Designing a nanobody against a Dabb family protein

Target, a Dabb family protein from an unclassified Oceanispirochaeta (possibly a single domain of it): MVRHIVLFSFNYPLDSNEVQELNSNFDKLPSLIPEVVKYAAGSNMSPENLEKGYQMCYVLDFKDAKDRDTYLVHPHHKAFVESAKPVLKDVLVFDFVPGEV

Starting nanobody (VHH): EVQLVESGGGLVQPGGSLRLSCAASGSVFNIKFTAWYRQAPGKGRELVAGIFADGSLEYADSVKGRFTISRDNAKNTLYLQMNSLRPEDTAVYYCAFLIFELETGEDYRYWGQGTLVTVSS

Predicted structure:
Amino acid sequence: MVRHIVLFSFNYPLDSNEVQELNSNFDKLPSLIPEVVKYAAGSNMSPENLEKGYQMCYVLDFKDAKDRDTYLVHPHHKAFVESAKPVLKDVLVFDFVPGEV
Amino acid sequence: EVQLVESGGGLVQPGGSLRLSCAASGSVFNIKFTAWYRQAPGKGRELVAGIFADGSLEYADSVKGRFTISRDNAKNTLYLQMNSLRPEDTAVYYCAFLIFELETGEDYRYWGQGTLVTVSS
């Protein structure tokens, strides 16, 4: 199991049409790319003010690193990335195998 | 919990037709995407056709104009009508439902066991 965590900071307000469209497109990737085993997404609700400007979190689980790599080069993922570039201010990506310290 | 059972596969000549069915049972609520995937020998699974929750459709370019996906919501049954079949369509066909699980707040994909389609001259 590989867990792929993505945090986005946007050039637009979270409730803008630009961000809403990006999130709609991201939400379709688990449907279009069968390697995605599980998916969850949400906006920050932490009260600690430690989010460092990141506003949305996306968590994707894959069977293994090969399936994660297949997702990263998938045509639908590439199309998403191209559409997201002008909307994104910053991206943080963190991948790990649950239970491996 | 969702169980999916595919049927309708078989041996068919090039140019022939088959209709696949996928019967869903269990907690079939909050469906985000229902789809057929296929896996040819030595290849990964690829999306063939899907229906999003809003009714919009997705087809692989290789099947456009030949395959039609449909769903009977009253029976929780997904169909794939396959016309003008070619040897390249030979694969195991899998039904899948992507469901939003309220208890976890996560999307999860359920798979059937697959049905074999062989197109041979």

The site comprised the target's helical residues Asp27, Lys28, Pro30, Ser31, Leu32 and His76, a loop from Ile33 to Val36, and a strand from Val37 to Ala40. The binder approached it with all three CDRs and framework residues Tyr37 and Trp111. Residues are numbered sequentially along each chain, not by an antibody scheme. Every structure and outcome here was computed, and none was measured.

Each mutant was made from the running best and compared with it, beginning with the starting nanobody.

1. Introduced into the binder's CDR3, glutamate 106 to aspartate gave a predicted affinity that was conserved. Glu106 formed a salt bridge with the target's Lys38, and Asp106 kept the bridge while also packing against that lysine. The flexible lysine could apparently accommodate a carboxylate one carbon shorter. The mutation was not carried forward.

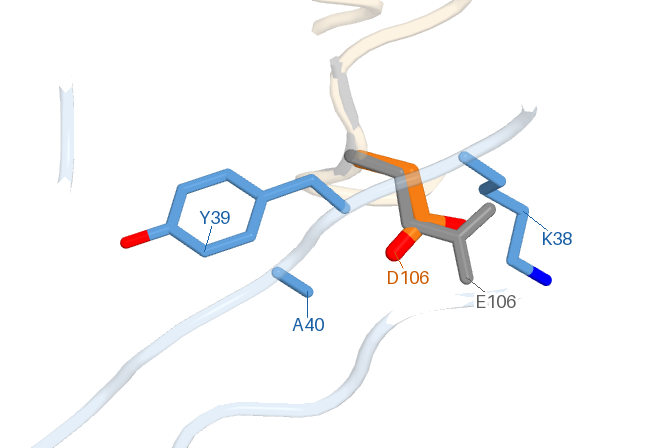
Glutamate 106 to aspartate near the target's Lys38, Tyr39 and Ala40, with the old side chain in gray, the new one in orange and target residues in blue. Each close-up shows one of several predicted models, with close polar atoms joined by dashes; only those that persist from model to model count as bonds in the text.

2. After phenylalanine 33 to leucine in CDR1, the predicted affinity was about the same. Both side chains rested against the target's Ser31, so an aromatic ring seemed dispensable. Elsewhere, the binder's Lys32 traded its salt bridge with target Asp27 for a backbone hydrogen bond, and Glu106 gained packing on target Lys38. The binder's Tyr37 lost its hydrogen bond to Ser31, and Phe52 its contact with target Lys28. With no net benefit, Phe33 stayed.

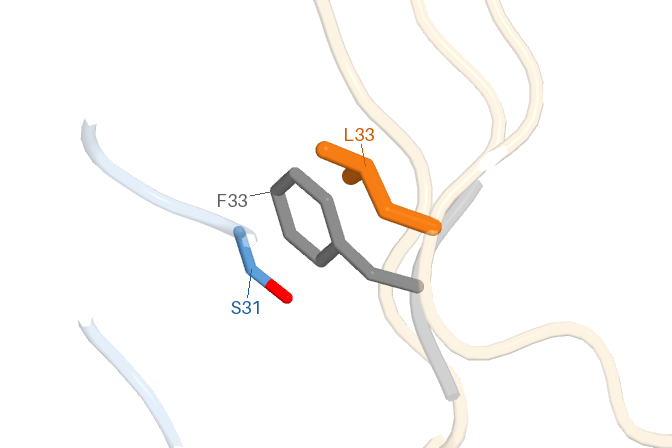
Phenylalanine 33 to leucine beside the target's Ser31.

3. Were the binder to take on arginine 109 to phenylalanine in CDR3, the predicted result would be a large loss of binding. Arg109 hydrogen-bonded to the backbone of the target's Pro30 and Val36, whereas the mutant could not be placed on the target with confidence. A phenyl ring has no donor to offer backbone carbonyls, which probably accounted for much of the loss. Arg109 was retained.

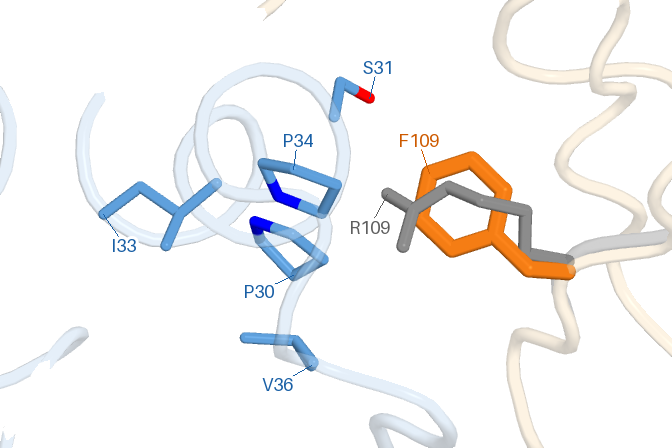
Arginine 109 to phenylalanine, with the target's Pro30, Ser31, Ile33, Pro34 and Val36.

4. Aspartate 107 to glutamate in CDR3 left the nanobody a roughly equal binder in the prediction. Both residues packed against the target's Tyr39 and made a backbone-to-backbone hydrogen bond with it. Glu107 no longer sat close to the like charge of target Asp27, and Glu106 gained packing on target Lys38. However, the binder's Lys32 again exchanged its salt bridge to Asp27 for a backbone hydrogen bond. These effects may have cancelled, and Asp107 stayed.

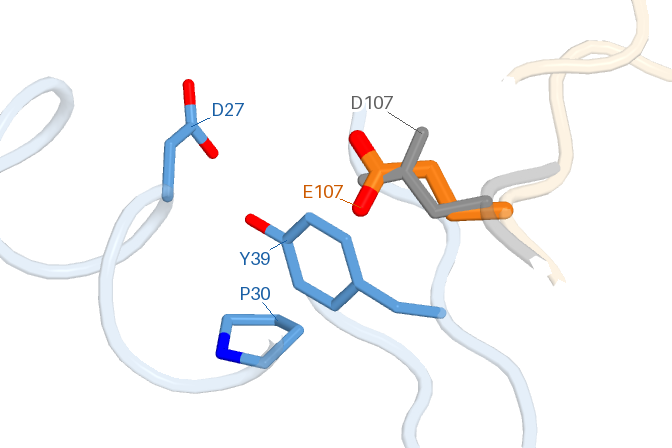
Aspartate 107 to glutamate near the target's Asp27, Pro30 and Tyr39.

5. Computationally, the binder carrying phenylalanine 52 to glutamate in CDR2 bound unfavorably compared with the running best. Phe52 lay across the target's Lys28, Ser31 and Leu32, and without it no reliable binding arrangement emerged. A nearby lysine might seem to invite an acid, but this helical surface apparently suited a broad nonpolar ring better. The mutation was dropped.

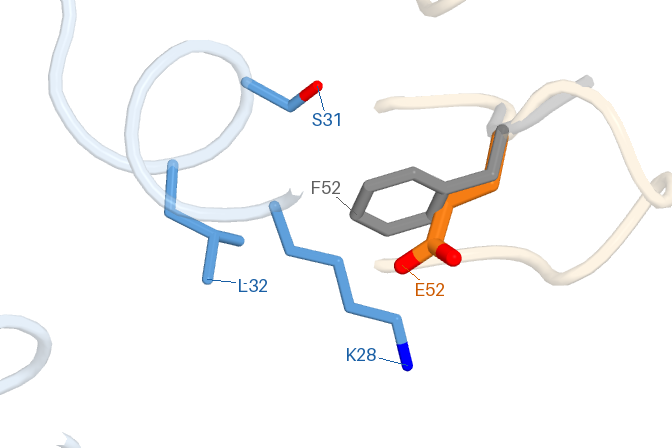
Phenylalanine 52 to glutamate beside the target's Lys28, Ser31 and Leu32.

6. With glutamate 106 to leucine in CDR3, the binder's predicted affinity fell. Leucine could not reproduce the salt bridge to the target's Lys38, and the modelled complex became uncertain. Without a dependable structure, the missing charge could not be separated from a poor fit of leucine's shape. Glu106 remained.

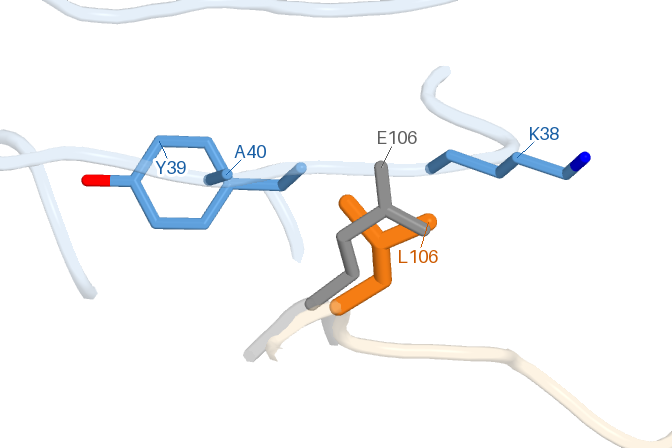
Glutamate 106 to leucine near the target's Lys38, Tyr39 and Ala40.

7. Introduced into CDR3, tyrosine 108 to tryptophan gave a computed affinity that was essentially unchanged. Each ring packed against the target's Lys38, and in the mutant the binder's Glu106 did so too. Aromatic faces sit well along a lysine's hydrocarbon stem, and tyrosine seemed already large enough for the job. The running best stood.

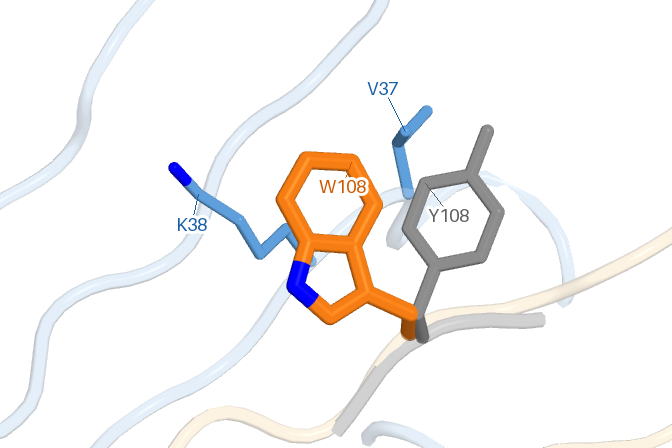
Tyrosine 108 to tryptophan beside the target's Val37 and Lys38.

8. After arginine 109 to isoleucine in CDR3, the predicted affinity was lower. Isoleucine could not replace arginine's hydrogen bonds to the backbone of the target's Pro30 and Val36, and the binder's position was left in doubt. Together with the phenylalanine mutant, this suggested a need for a polar, positively charged tip. The mutation was discarded.

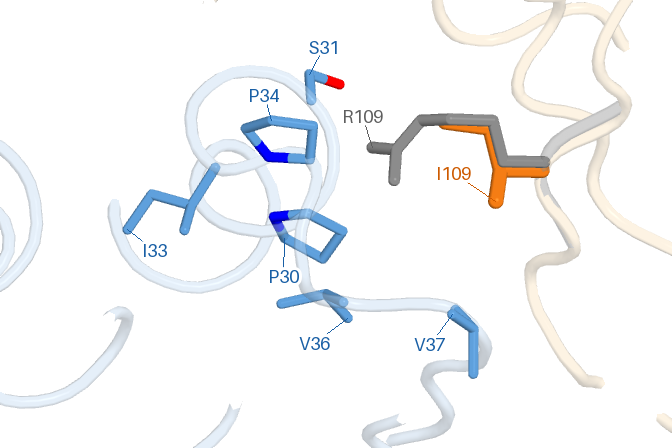
Arginine 109 to isoleucine, with the target's Pro30, Ser31 and Ile33 to Val37 region.

9. Were the binder to take on tyrosine 108 to asparagine in CDR3, the model predicted a loss of binding. Tyr108 packed against the target's Lys38, but Asn108 only grazed it. The short polar amide probably offered too little surface to cover the lysine. Tyr108 was kept.

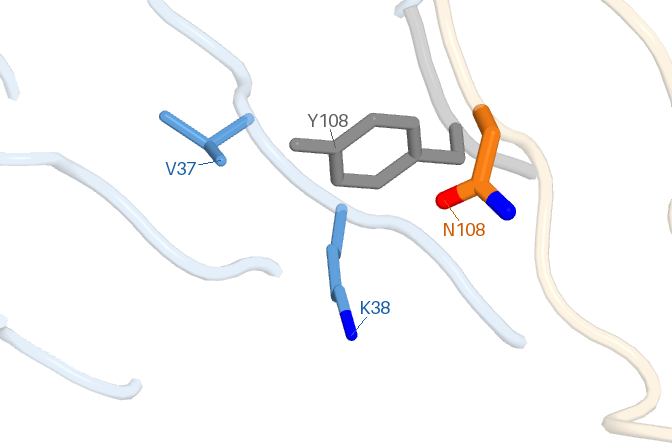
Tyrosine 108 to asparagine beside the target's Val37 and Lys38.

10. Phenylalanine 33 to serine in CDR1 left the nanobody a weaker binder in the prediction. Phe33 had packed on the target's Ser31, while the mutant yielded no trustworthy complex. Since leucine had been tolerated, the likely requirement was nonpolar bulk, which serine lacks. Phe33 remained.

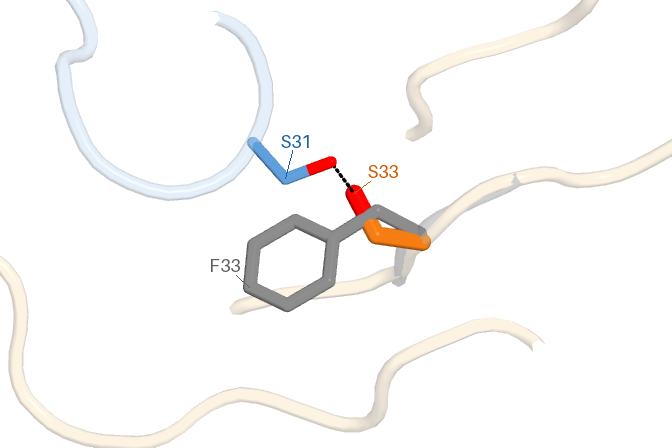
Phenylalanine 33 to serine beside the target's Ser31.

11. Computationally, the binder carrying tyrosine 108 to alanine in CDR3 bound less well than the running best. The packing on the target's Lys38 disappeared, leaving only a faint contact with target Val37. Small side chains, polar or not, had now both fallen short where large aromatic ones sufficed, pointing to contact area as the requirement. The mutation was not kept.

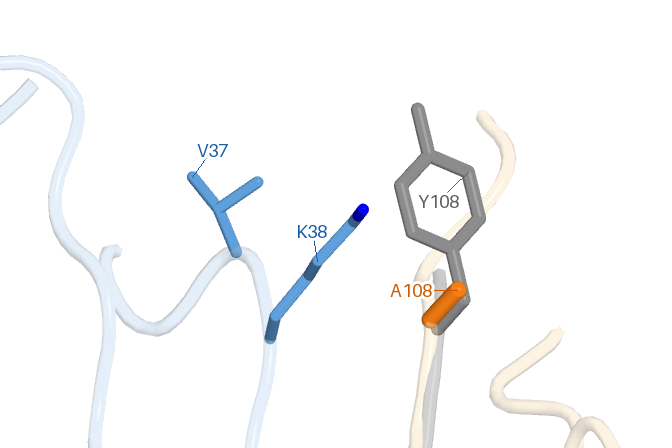
Tyrosine 108 to alanine beside the target's Val37 and Lys38.

12. With leucine 98 to arginine in CDR3, the binder's predicted affinity rose sharply. Leu98 had simply packed on the target's Pro30 and Ser31. Arg98 preserved the Pro30 packing, hydrogen-bonded to Ser31, and reached target Asp27 with both a salt bridge and a hydrogen bond to its backbone. Elsewhere, the binder's Glu106 gained packing on target Lys38, while Phe52 lost contact with target Leu32. Arginine probably suited this spot because its stem could do leucine's nonpolar work while its charged head engaged the polar groups beyond. This mutant became the running best.

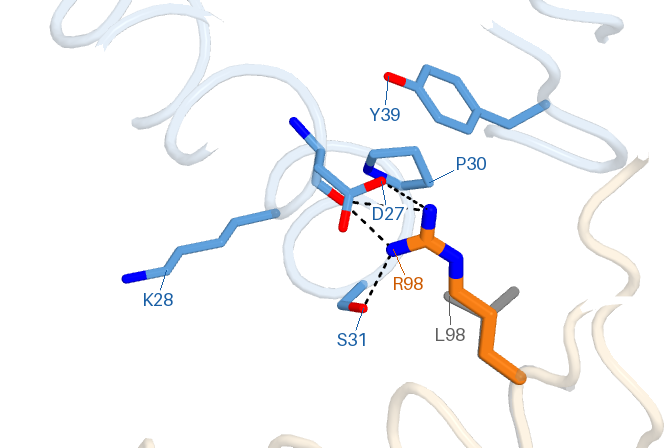
Leucine 98 to arginine among the target's Asp27, Lys28, Pro30, Ser31 and Tyr39.

13. Introduced into the new running best, arginine 98 to proline gave a predicted affinity that was severely compromised. Proline could supply none of arginine's polar bonds to the target's Asp27 and Ser31, and the model found no convincing placement for the binder. Its ring also restricts the backbone and may have distorted the base of CDR3. Arg98 was retained.

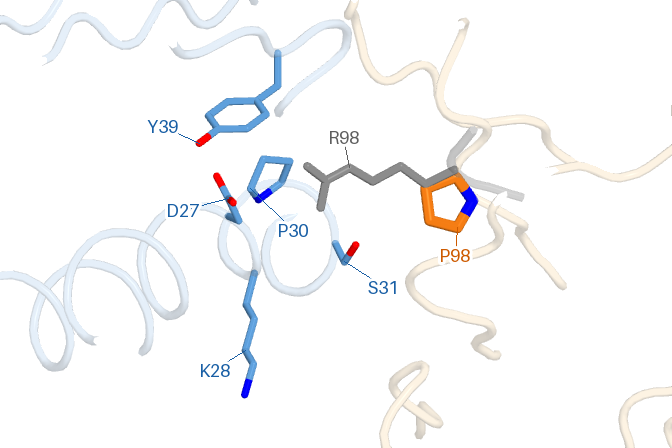
Arginine 98 to proline among the target's Asp27, Lys28, Pro30, Ser31 and Tyr39.

14. After arginine 109 to lysine in CDR3, the predicted affinity was higher. Lys109 kept the hydrogen bonds to the backbone of the target's Pro30 and Val36 and added bonds to the backbone of Ile33 and Pro34. The binder's framework Arg45 also came to rest against Pro34. Where a helix gives way to a loop, exposed carbonyls can form a nest for a cation. Lysine's compact ammonium group plausibly fitted this nest better than arginine's flat guanidinium, while phenylalanine and isoleucine could not satisfy it at all. The mutant, carrying Arg98 and Lys109, became the running best.

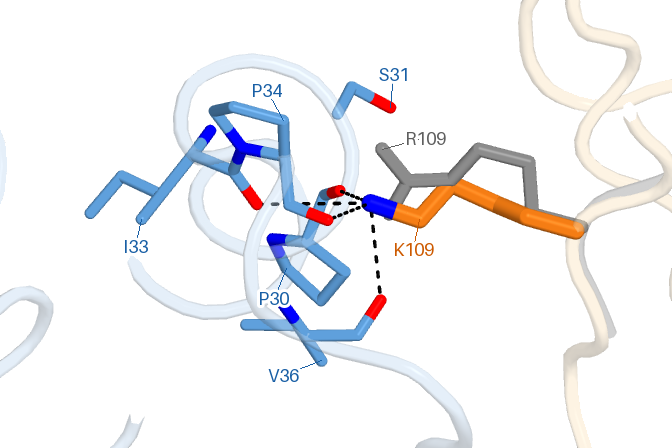
Arginine 109 to lysine, with the target's Pro30, Ser31, Ile33, Pro34 and Val36.

15. Were the binder to take on glutamate 106 to isoleucine in CDR3, the predicted result would be little change in binding. The salt bridge to the target's Lys38 gave way to packing against the same residue, so the charge was not indispensable here. Leucine had fared worse, but in a binder lacking Arg98 and Lys109. Either side-chain shape or firmer anchoring elsewhere could explain the difference. Glu106 stayed.

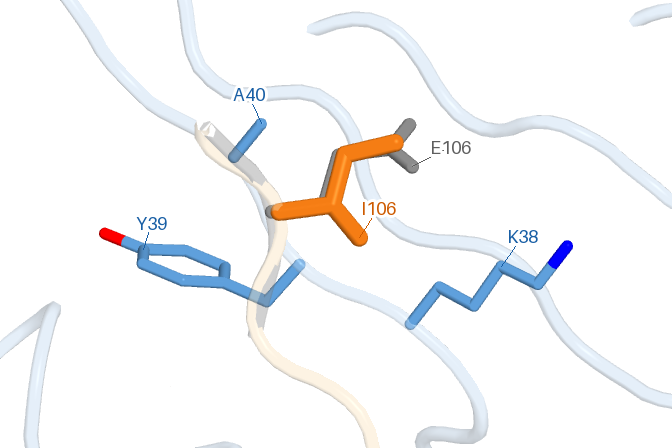
Glutamate 106 to isoleucine near the target's Lys38, Tyr39 and Ala40.

16. Glycine 105 to proline in CDR3 left the nanobody a much weaker binder in the prediction. Both residues merely brushed the target's Ala40, so the contacts did not explain the drop. Glycine permits backbone angles that proline forbids, and the loop may have needed them to present residues 106 to 109. The mutation was dropped.

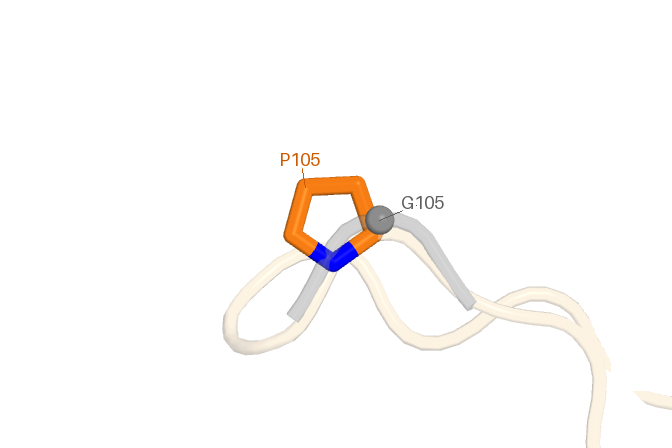
Glycine 105 to proline, with no target residue close enough to be drawn.

The best design overall was mutant 14, combining leucine 98 to arginine with arginine 109 to lysine. Its modelled interface was confident, and it was predicted to bind far better than the starting nanobody.

Final sequence: EVQLVESGGGLVQPGGSLRLSCAASGSVFNIKFTAWYRQAPGKGRELVAGIFADGSLEYADSVKGRFTISRDNAKNTLYLQMNSLRPEDTAVYYCAFRIFELETGEDYKYWGQGTLVTVSS

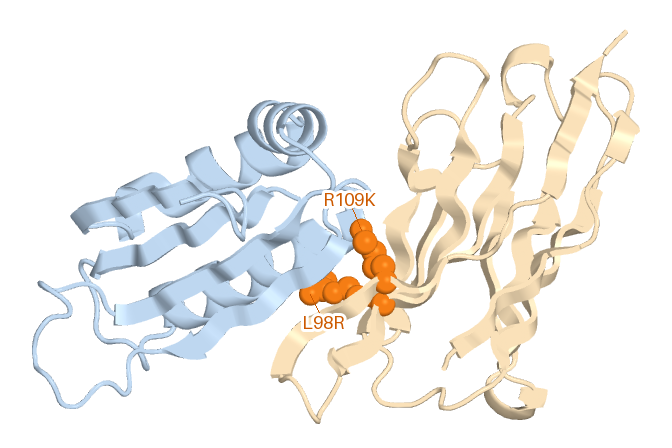
The final complex, with the target in pale blue, the binder in pale orange and the side chains that differ from the start as orange spheres.

For this target, the predictions favored two positively charged anchors in the binder's CDR3: arginine at 98, reaching the target's Asp27 and Ser31 across Pro30, and lysine at 109, bonding to the backbone of Pro30, Ile33, Pro34 and Val36. Around these they favored nonpolar bulk at binder position 33 against target Ser31, phenylalanine at 52 on the helix, and a large aromatic residue at 108 against target Lys38. Binder position 107 paired with the backbone of target Tyr39 and accepted either acid. Position 106 accepted either acid in the starting binder, and isoleucine once both anchors were present. The binder's framework Tyr37, Arg45 and Trp111 around target Pro34, and its Leu47 and Glu58 against target Leu32, completed the modelled interface but were never varied.

The predictions disfavored hydrophobic residues at binder position 109, small side chains at 33 or 108, glutamate at 52, leucine at 106 in the starting binder, and proline at 98 or 105.